User: What chemical problem does this site on the Nitrospirillum amazonense thioesterase pose for a 63-residue minibinder?
Target: MPFETTTQVRFAHIDAAGIVFYPRYFEMLNAAVEDWCAQALGQDFRTLHLHHRIGVPTVKLDVEFVSPSELGDVLTISISPREVGRSSCHLHVVFSGDDRVRLQANVVLVCMDLQTRRATPWPQDMRSSILEGIVHAV
Starting binder: MDRELEASYDDEDGNRVELEVRRRASGSRTLRLAPPERTGPYDKLIPDAADAVGEAAQAILFR

Backbone model:
């Protein structure tokens, strides 16, 4: 039901202790949000940025780190929209692997006009798609 | 519950970001990144890997 994508932990992701350095998770999260926009909302980031002049930045991030991830782990990233406003969207995101939660995050995205760099309303078709994801998550 | 790290820094575009790490009663850590309650231009919120603040946070996340 929620959107899912996968990624694999690679050597470039790990620190000297052999676990993922936490900003690497956020790069994976950003990529997963782009995939979600393209695949669940029908709007890839190239089209949003170049044609519609809209960005979708993360403006708030609250992450609970549950267990570490190591080289070679395959992580499933699930994205569940929880709330959508005029210009905002709240997501719950879970990274899991080997049947264990690695981290979970509450994410706030904003629809942003790239020229003014201020919040702008979601295009109506995107907002409707986000809302569909909230309604069907039950 | 217990705050273990608090930092404030400017991102690449000059946006002020607040970073906080807390330890929950369960022992797990939460990391919160947010601008201080002002509206304005938005950009990347997540620090670069070489950022000294990010390295300090990493050292405590699974301690």
């Amino acid at each position: 039901m929620p959107f899912e994508t996968t990624t694999q932990v690679r050597f470039a992701h790990i620190d000297a202790a052999g676990i993922v350095f936490y900003p690497r998770y956020f790069e994976m999260l950003n990529a997963a949000v782009e995939d979600w926009c393209a695949q669940a909302l029908g709007q890839d980031f190239r089209t949003l940025h170049l044609h519609h002049r809209i960005g979708v930045p993360t403006v708030k991030l609250d992450v609970e780190f549950v267990s570490p991830s190591e080289l070679g782990d395959v992580l499933t990233i699930s994205i569940s929209p929880r709330e959508v406003g005029r210009s905002s969207c709240h997501l719950h995101v879970v990274f899991s692997g080997d049947d264990r939660v690695r981290l979970q995050a509450n994410v706030v995205l904003v629809c942003m006009d790239l020229q003014t760099r201020r919040a702008t309303p979601w295009p109506q078709d995107m907002r409707s798609s986000i809302l569909e994801g909230i309604v069907h998550a039950v | 519950m217990d705050r273990e790290l608090e930092a404030s820094y400017d991102d690449e575009d000059g946006n002020r970001v607040e970073l906080e790490v807390r330890r929950r009663a369960s022992g797990s850590r939460t990391l919160r990144l947010a601008p201080p309650e002002r509206t304005g231009p938005y950009d990347k919120l997540i620090p670069d890997a070489a950022d000294a603040v990010g390295e300090a946070a990493q050292a405590i996340l699974f301690r």

Model: The site mixes a strand with exposed backbone groups, aromatic side chains and scattered charges. A binder has to cover the greasy parts while replacing the hydrogen bonds that polar groups make with water. All structures here, and all verdicts on binding, are computed rather than measured.

User: Claim: the Leu19→Lys + Arg29→Met variant binds better than the starting design. Agree or disagree?

Model: Disagree; it is predicted to bind worse, with no reliable placement. Binder Leu19, in the second strand, only grazes target Tyr22, while Arg29, in the third, pairs backbones with target Phe65. Methionine could do that too, so the contacts leave the loss unexplained.

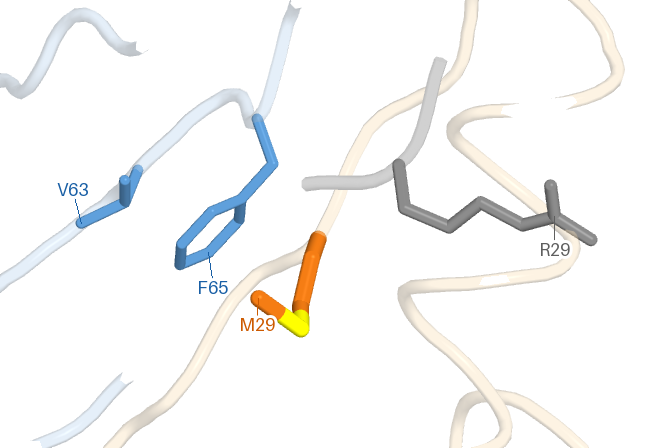
Arg29→Met laid onto the earlier pose near target Val63 and Phe65, with the old side chain gray, the new one orange and target residues blue. In every panel, a dashed line is a polar contact in that particular model; some don't hold up in repeat predictions, and the text doesn't count them.

User: Suppose someone swaps in Gln58→Leu. Is that an upgrade?

Model: No, a predicted downgrade, leaving the pose uncertain. From the binder's second helix, Gln58 hydrogen-bonds to target Asp15 and the backbone of Val20 and Tyr22, and rests against Phe21. Leucine's side chain cannot make those bonds, probably leaving polar groups unsatisfied.

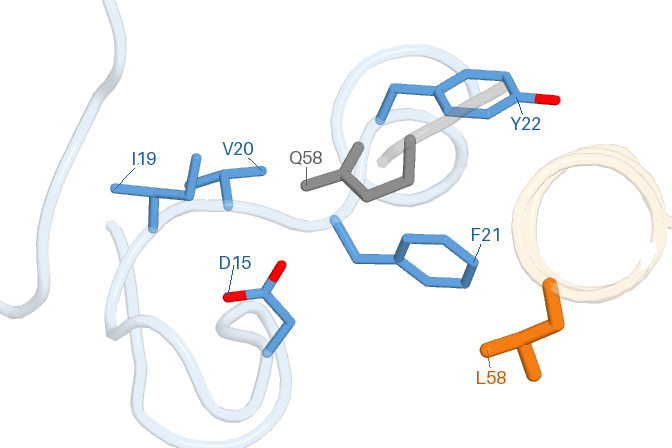
Gln58→Leu laid onto the earlier pose near target Asp15, Val20, Phe21 and Tyr22.

User: What does Arg29→Trp + Pro41→Asp do to the strength of the complex?

Model: It is predicted to weaken it, and no convincing arrangement emerges. Besides altering binder position 29, it removes a loop proline that leans on target Arg117. Aspartate might seem to suit arginine, but this pair shows no benefit.

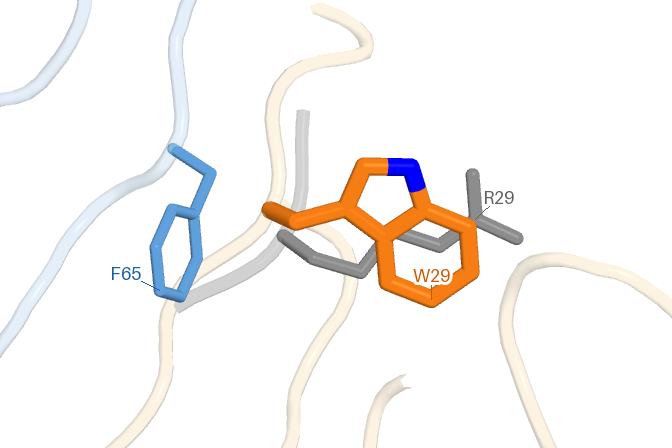
Arg29→Trp beside target Phe65.

User: Claim: Ala49→Trp + Gln58→Val makes a better binder. Agree?

Model: Disagree; modelled binding is worse and the pose unreliable. Ala49, in the binder's first helix, touches target Phe21, where tryptophan may be too bulky. Valine also removes Gln58's hydrogen-bonding amide, which could be reason enough.

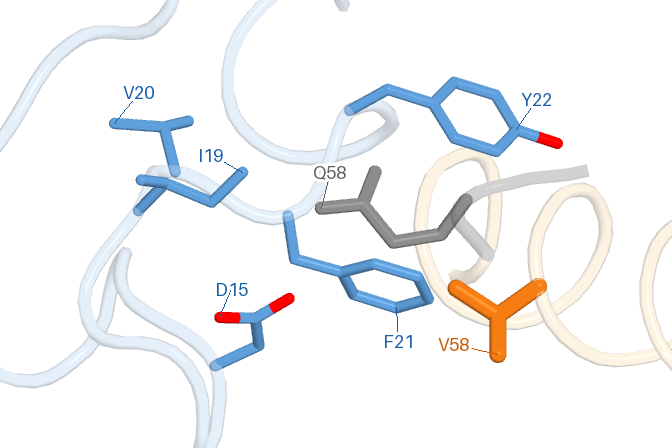
Gln58→Val laid onto the earlier pose near target Asp15, Val20, Phe21 and Tyr22.

User: Would Ser28→Ile + Arg29→Asn be an upgrade?

Model: No, a computed downgrade, without a dependable pose. Binder Ser28, in the third strand, hydrogen-bonds to target Glu64, and isoleucine lacks the hydroxyl for that. The change at 29 could also be responsible.

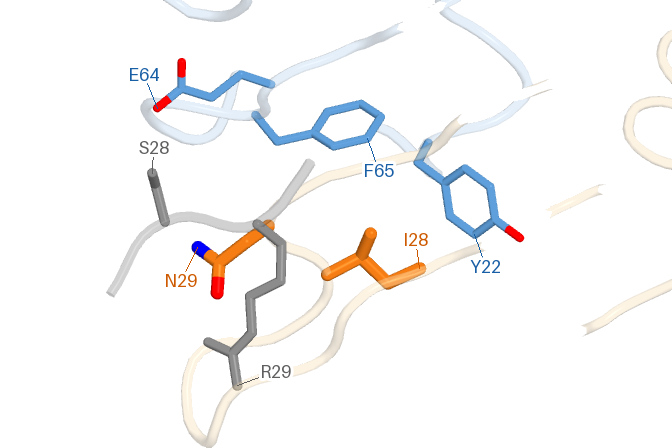
Ser28→Ile + Arg29→Asn near target Tyr22, Glu64 and Phe65.

User: What does Val53→Ala + Phe62→Trp do to the complex?

Model: Nothing notable is predicted, so the starting design remains the working design. Binder position 53, in the first helix, has no lasting target contact either way. Near the binder's tail, Trp62 covers the same target residues as phenylalanine: Ile19, Phe65, Ser67 and Pro68. That patch apparently accepts either ring.

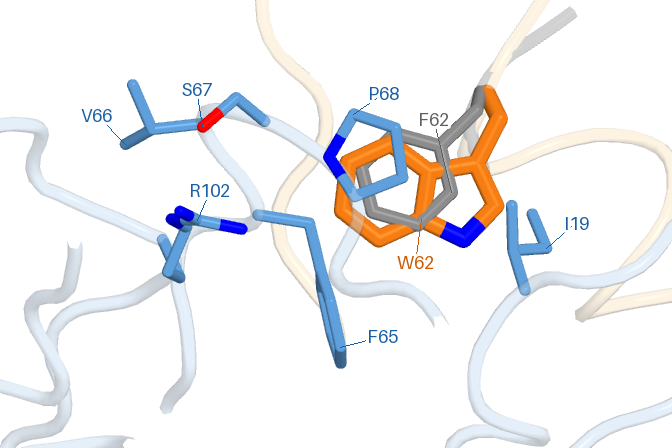
Phe62→Trp among target Ile19, Phe65, Ser67 and Pro68.

User: Claim: Phe62→Met improves on the working design. Agree?

Model: Disagree; it is expected to bind worse, and its placement becomes doubtful. Methionine is hydrophobic but slim and flexible, suggesting that the patch around target Ile19 and Phe65 prefers a broad, flat ring.

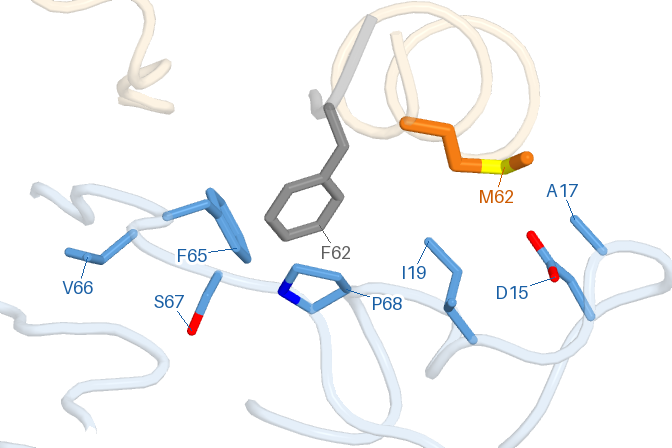
Phe62→Met near target Ile19, Phe65, Ser67 and Pro68.

User: Suppose we try Arg38→Thr + Pro47→Leu. An upgrade?

Model: Yes, a large predicted upgrade, and it becomes the working design. Binder loop position 38 has no persistent target contact before or after. In the first helix, Pro47 only skims target Tyr22 and Pro23, whereas leucine settles against Phe26 and Glu27.

Binder Asp43 gains hydrogen bonds to target Thr58, and the backbone of binder Ala50 bonds to target Tyr22, although binder Tyr42 and Leu45 lose contact with target Val110 and Thr58, respectively. Replacing proline plausibly lets the helix seat better, but neither change is tested alone.

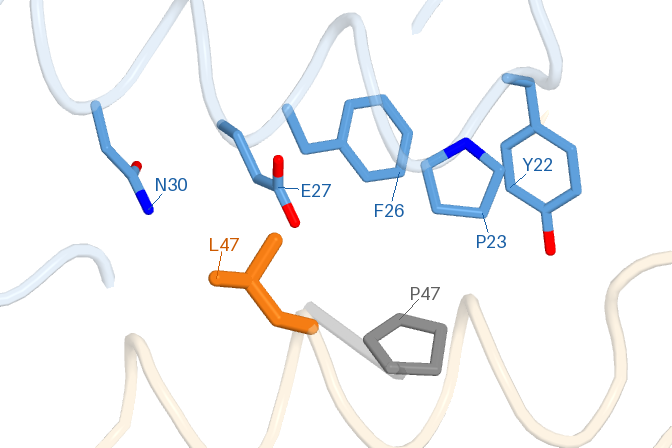
Pro47→Leu near target Tyr22, Pro23, Phe26 and Glu27.

User: How does Asp43→Ser + Gly54→Tyr affect the complex?

Model: It weakens it greatly in the prediction, leaving no credible pose. Serine may be too short to keep binder Asp43's bonds to target Thr58. Binder Gly54, in a loop, brushes target Phe21 and Tyr22, where another ring may not fit.

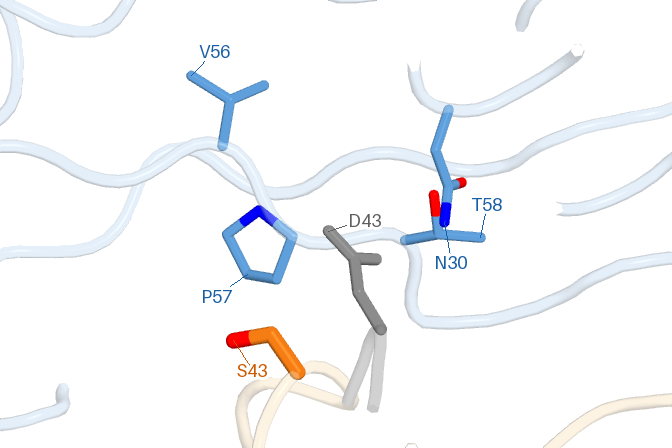
Asp43→Ser laid onto the earlier pose near target Asn30, Pro57 and Thr58.

User: Claim: the Ala50→Gln variant is the better binder. Agree?

Model: Disagree; predicted binding is far worse. Binder Ala50 nestles against target Tyr22, Pro23 and Phe26, while glutamine holds no stable contact. Binder Leu45 picks up target Val59, but binder Tyr42 leaves target Pro57 and binder Asp43 loses target Thr58. The longer side chain probably dislodges the helix from a snug spot.

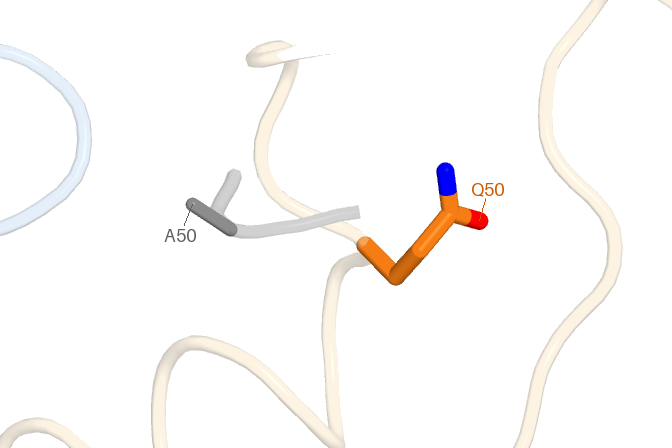
Ala50→Gln with the old binder laid onto the new pose and no target residue close enough to draw.

User: Would swapping in Pro35→Val be an upgrade?

Model: Yes, a predicted upgrade, which joins the working design. Pro35, in the binder's third strand, merely rests against target Val59, whereas valine forms a backbone hydrogen bond with it. Valine favors strands and has the backbone NH that proline lacks, which likely lets the pairing extend.

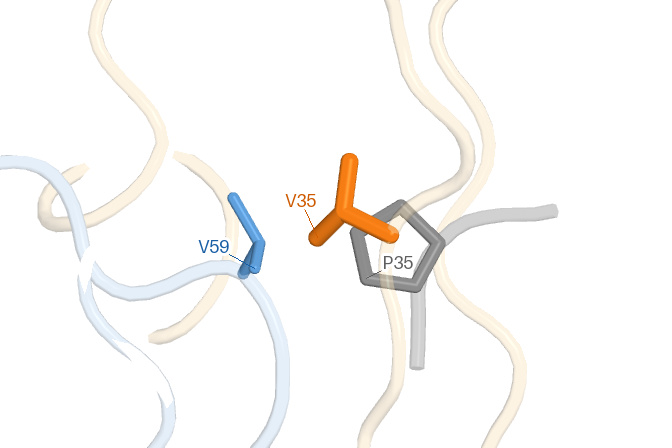
Pro35→Val beside target Val59.

User: What does Arg29→His + Leu33→Val do to binding strength?

Model: It lowers it in the model. Both binder positions keep their backbone bonds, to target Phe65 and Leu61, and binder Thr30 gains contact with target Val63. But Val33 loses leucine's side-chain contacts with target Phe26 and Leu61. Shorter reach is a plausible cause, though histidine may contribute.

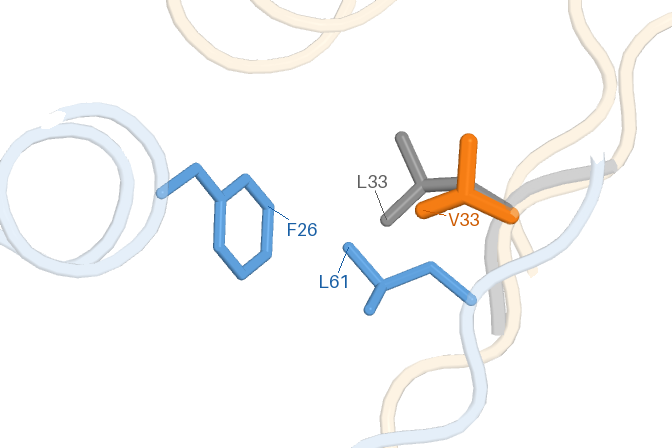
Leu33→Val near target Phe26 and Leu61.

User: Claim: Leu33→Gln + Gly54→Ile beats the working design. Agree?

Model: Disagree; it is predicted to bind far worse, with no settled pose. Glutamine puts a polar amide where binder Leu33 meets the greasy target Phe26 and Leu61, and isoleucine adds bulk near target Phe21 and Tyr22. Either could be the problem.

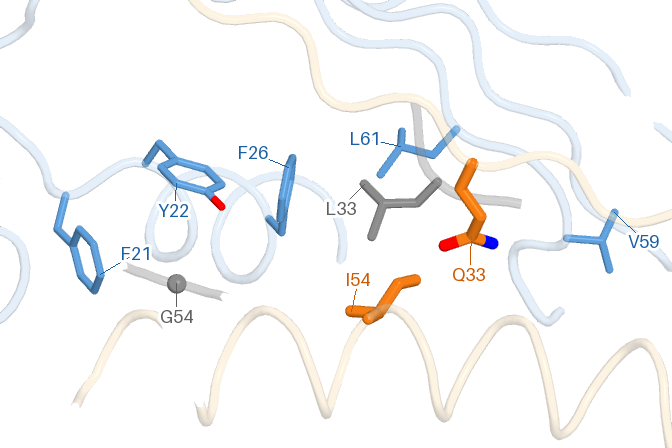
Leu33→Gln + Gly54→Ile near target Phe21, Tyr22, Phe26 and Leu61.

User: Suppose we introduce Ala50→Pro + Leu61→Tyr. An upgrade?

Model: No, a steep computed downgrade, and the complex cannot be placed reliably. Proline may distort the binder's first helix where its backbone bonds to target Tyr22. Binder Leu61, in the second helix, fits against target Tyr22 and Phe65, which tyrosine could crowd.

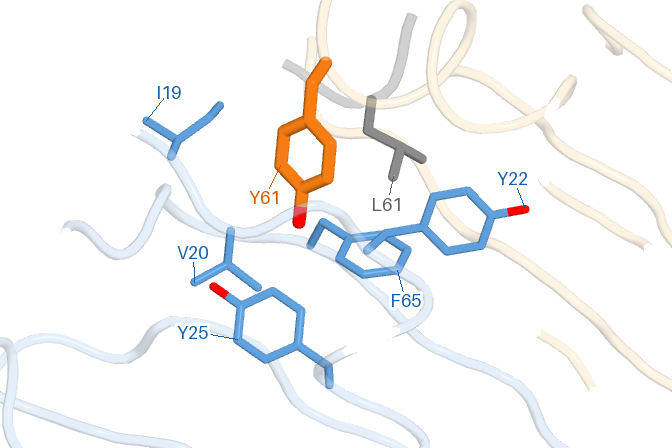
Leu61→Tyr near target Ile19, Tyr22 and Phe65.

User: What does Arg29→Asp + Phe62→Leu do to the complex?

Model: It is expected to weaken it sharply. Binder Asp29 keeps the backbone bond to target Phe65, but Leu62 abandons the ring's patch, only grazing target Ile19. Binder Tyr42 gains contact and a hydrogen bond with target Arg117, evidently too little to compensate. The result fits an aromatic preference at 62, though aspartate may share the blame.

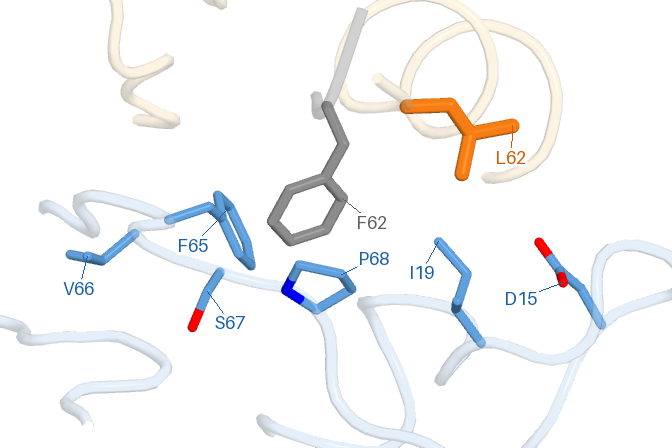
Phe62→Leu near target Ile19, Phe65, Ser67 and Pro68.

User: Claim: Leu31→Glu + Ala57→Glu gives a better binder. Agree?

Model: Disagree; modelled binding is much worse, with no trustworthy pose. Binder Leu31 pairs backbones with target Val63 and sits among target Tyr22, Phe26 and Phe65. Ala57, in the binder's second helix, also touches that tyrosine. Burying negative charges in this aromatic cluster is probably costly.

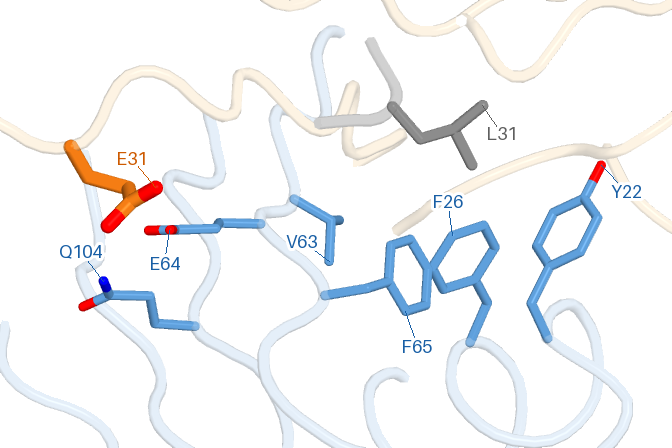
Leu31→Glu laid onto the earlier pose near target Tyr22, Phe26, Val63 and Phe65.

User: Would Ser28→Thr + Asp43→Asn be an upgrade?

Model: Yes, a predicted upgrade, and both changes carry forward. Binder Thr28 keeps serine's hydrogen bond and contact with target Glu64. Binder Asn43 retains the bonds to target Thr58 and gives up contact with Pro57, but now touches and hydrogen-bonds to Asn30. Binder Phe62 also reaches target Val66. An amide can both donate and accept hydrogen bonds, which may suit this spot, though threonine could help too.

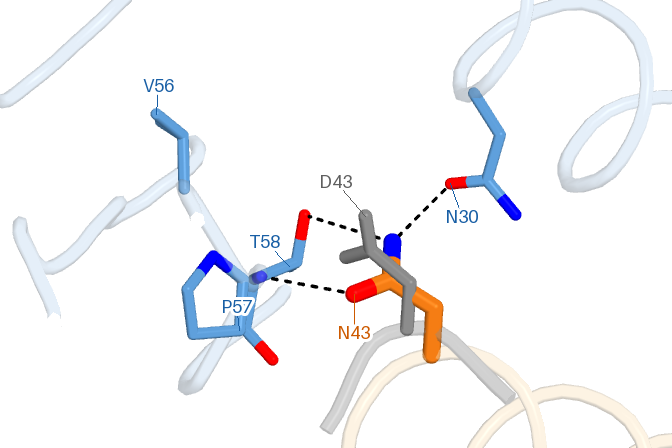
Asp43→Asn near target Asn30, Pro57 and Thr58.

User: How does Ile46→Tyr + Phe62→Gly affect binding strength?

Model: It is predicted to weaken it severely, leaving the pose unresolved. Glycine strips away the binder ring that covers target Ile19 and Phe65 through Pro68. Ile46, in the binder's first helix, lies against target Thr58, and tyrosine's own effect there cannot be separated out.

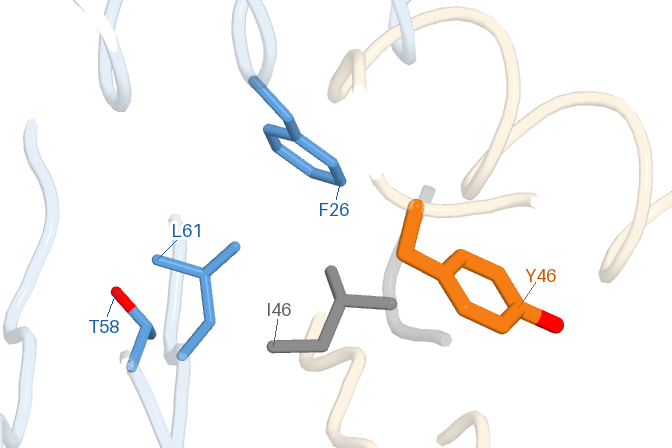
Ile46→Tyr laid onto the earlier pose near target Phe26, Thr58 and Leu61.

User: Claim: Leu33→Ile + Asp51→Tyr outdoes the working design. Agree?

Model: Agree, it is predicted to bind better, and both changes are kept. Binder Ile33 still touches target Phe26 and pairs backbones with target Leu61, though it loses the side-chain contact there. In the binder's first helix, position 51 trades a salt bridge with target Arg24 for a ring lying against target Phe21, Pro23 and Glu27, with a hydrogen bond to Glu27.

Binder Asn43 and Phe62 lose their close packing with target Asn30 and Val66, respectively. Tyrosine's wider coverage may outweigh the losses, but the credit cannot be divided between the changes.

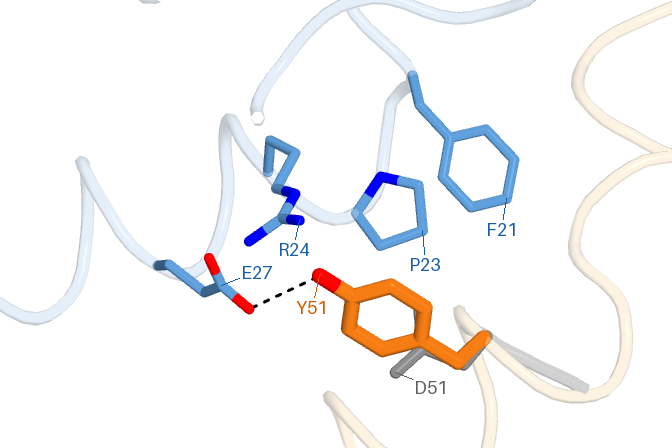
Asp51→Tyr near target Phe21, Pro23, Arg24 and Glu27.

User: Which design is best overall?

Model: That last variant, carrying Ser28→Thr + Leu33→Ile + Pro35→Val + Arg38→Thr + Asp43→Asn + Pro47→Leu + Asp51→Tyr. It is predicted to bind far better than the start, with a confidently modelled interface.
Final binder: MDRELEASYDDEDGNRVELEVRRRASGTRTLRIAVPETTGPYNKLILDAAYAVGEAAQAILFR

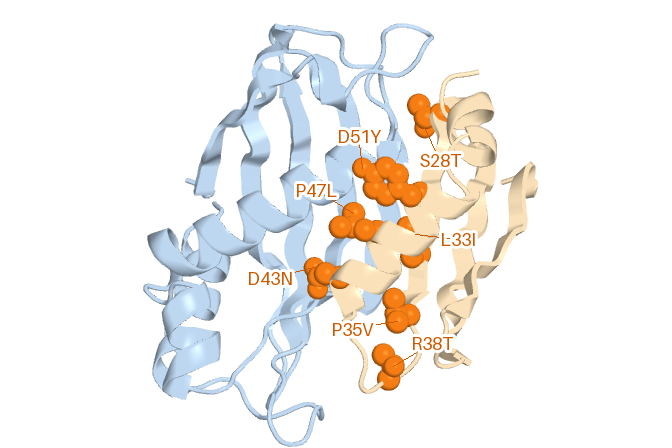
The whole final complex, with the target pale blue, the binder pale orange and side chains that differ from the start as orange spheres.

User: So what does this target want from a binder?

Model: The predictions favor a binder strand whose positions 29, 31, 33 and 35 pair backbones with target Phe65, Val63, Leu61 and Val59, with valine preferred to proline at 35. Binder Leu31 and leucine or isoleucine at 33 supply hydrophobic contact with target Phe26, while a hydroxyl at 28 meets target Glu64.

In the binder's first helix, they favor asparagine at 43 for target Asn30 and Thr58, leucine at 47 for target Phe26 and Glu27, a small alanine at 50, and tyrosine at 51 beside target Phe21 and Pro23. Farther along, they favor Gln58 for the polar groups around target Asp15, Leu61 against target Tyr22 and Phe65, and an aromatic ring at 62.

The clearest things to avoid, from single changes, are a long side chain like glutamine at binder position 50, a nonpolar replacement for Gln58, and losing the ring at 62. Paired changes argue more tentatively against polar or charged groups at 31, 33 and 57, bulk at 54, and replacing Arg29.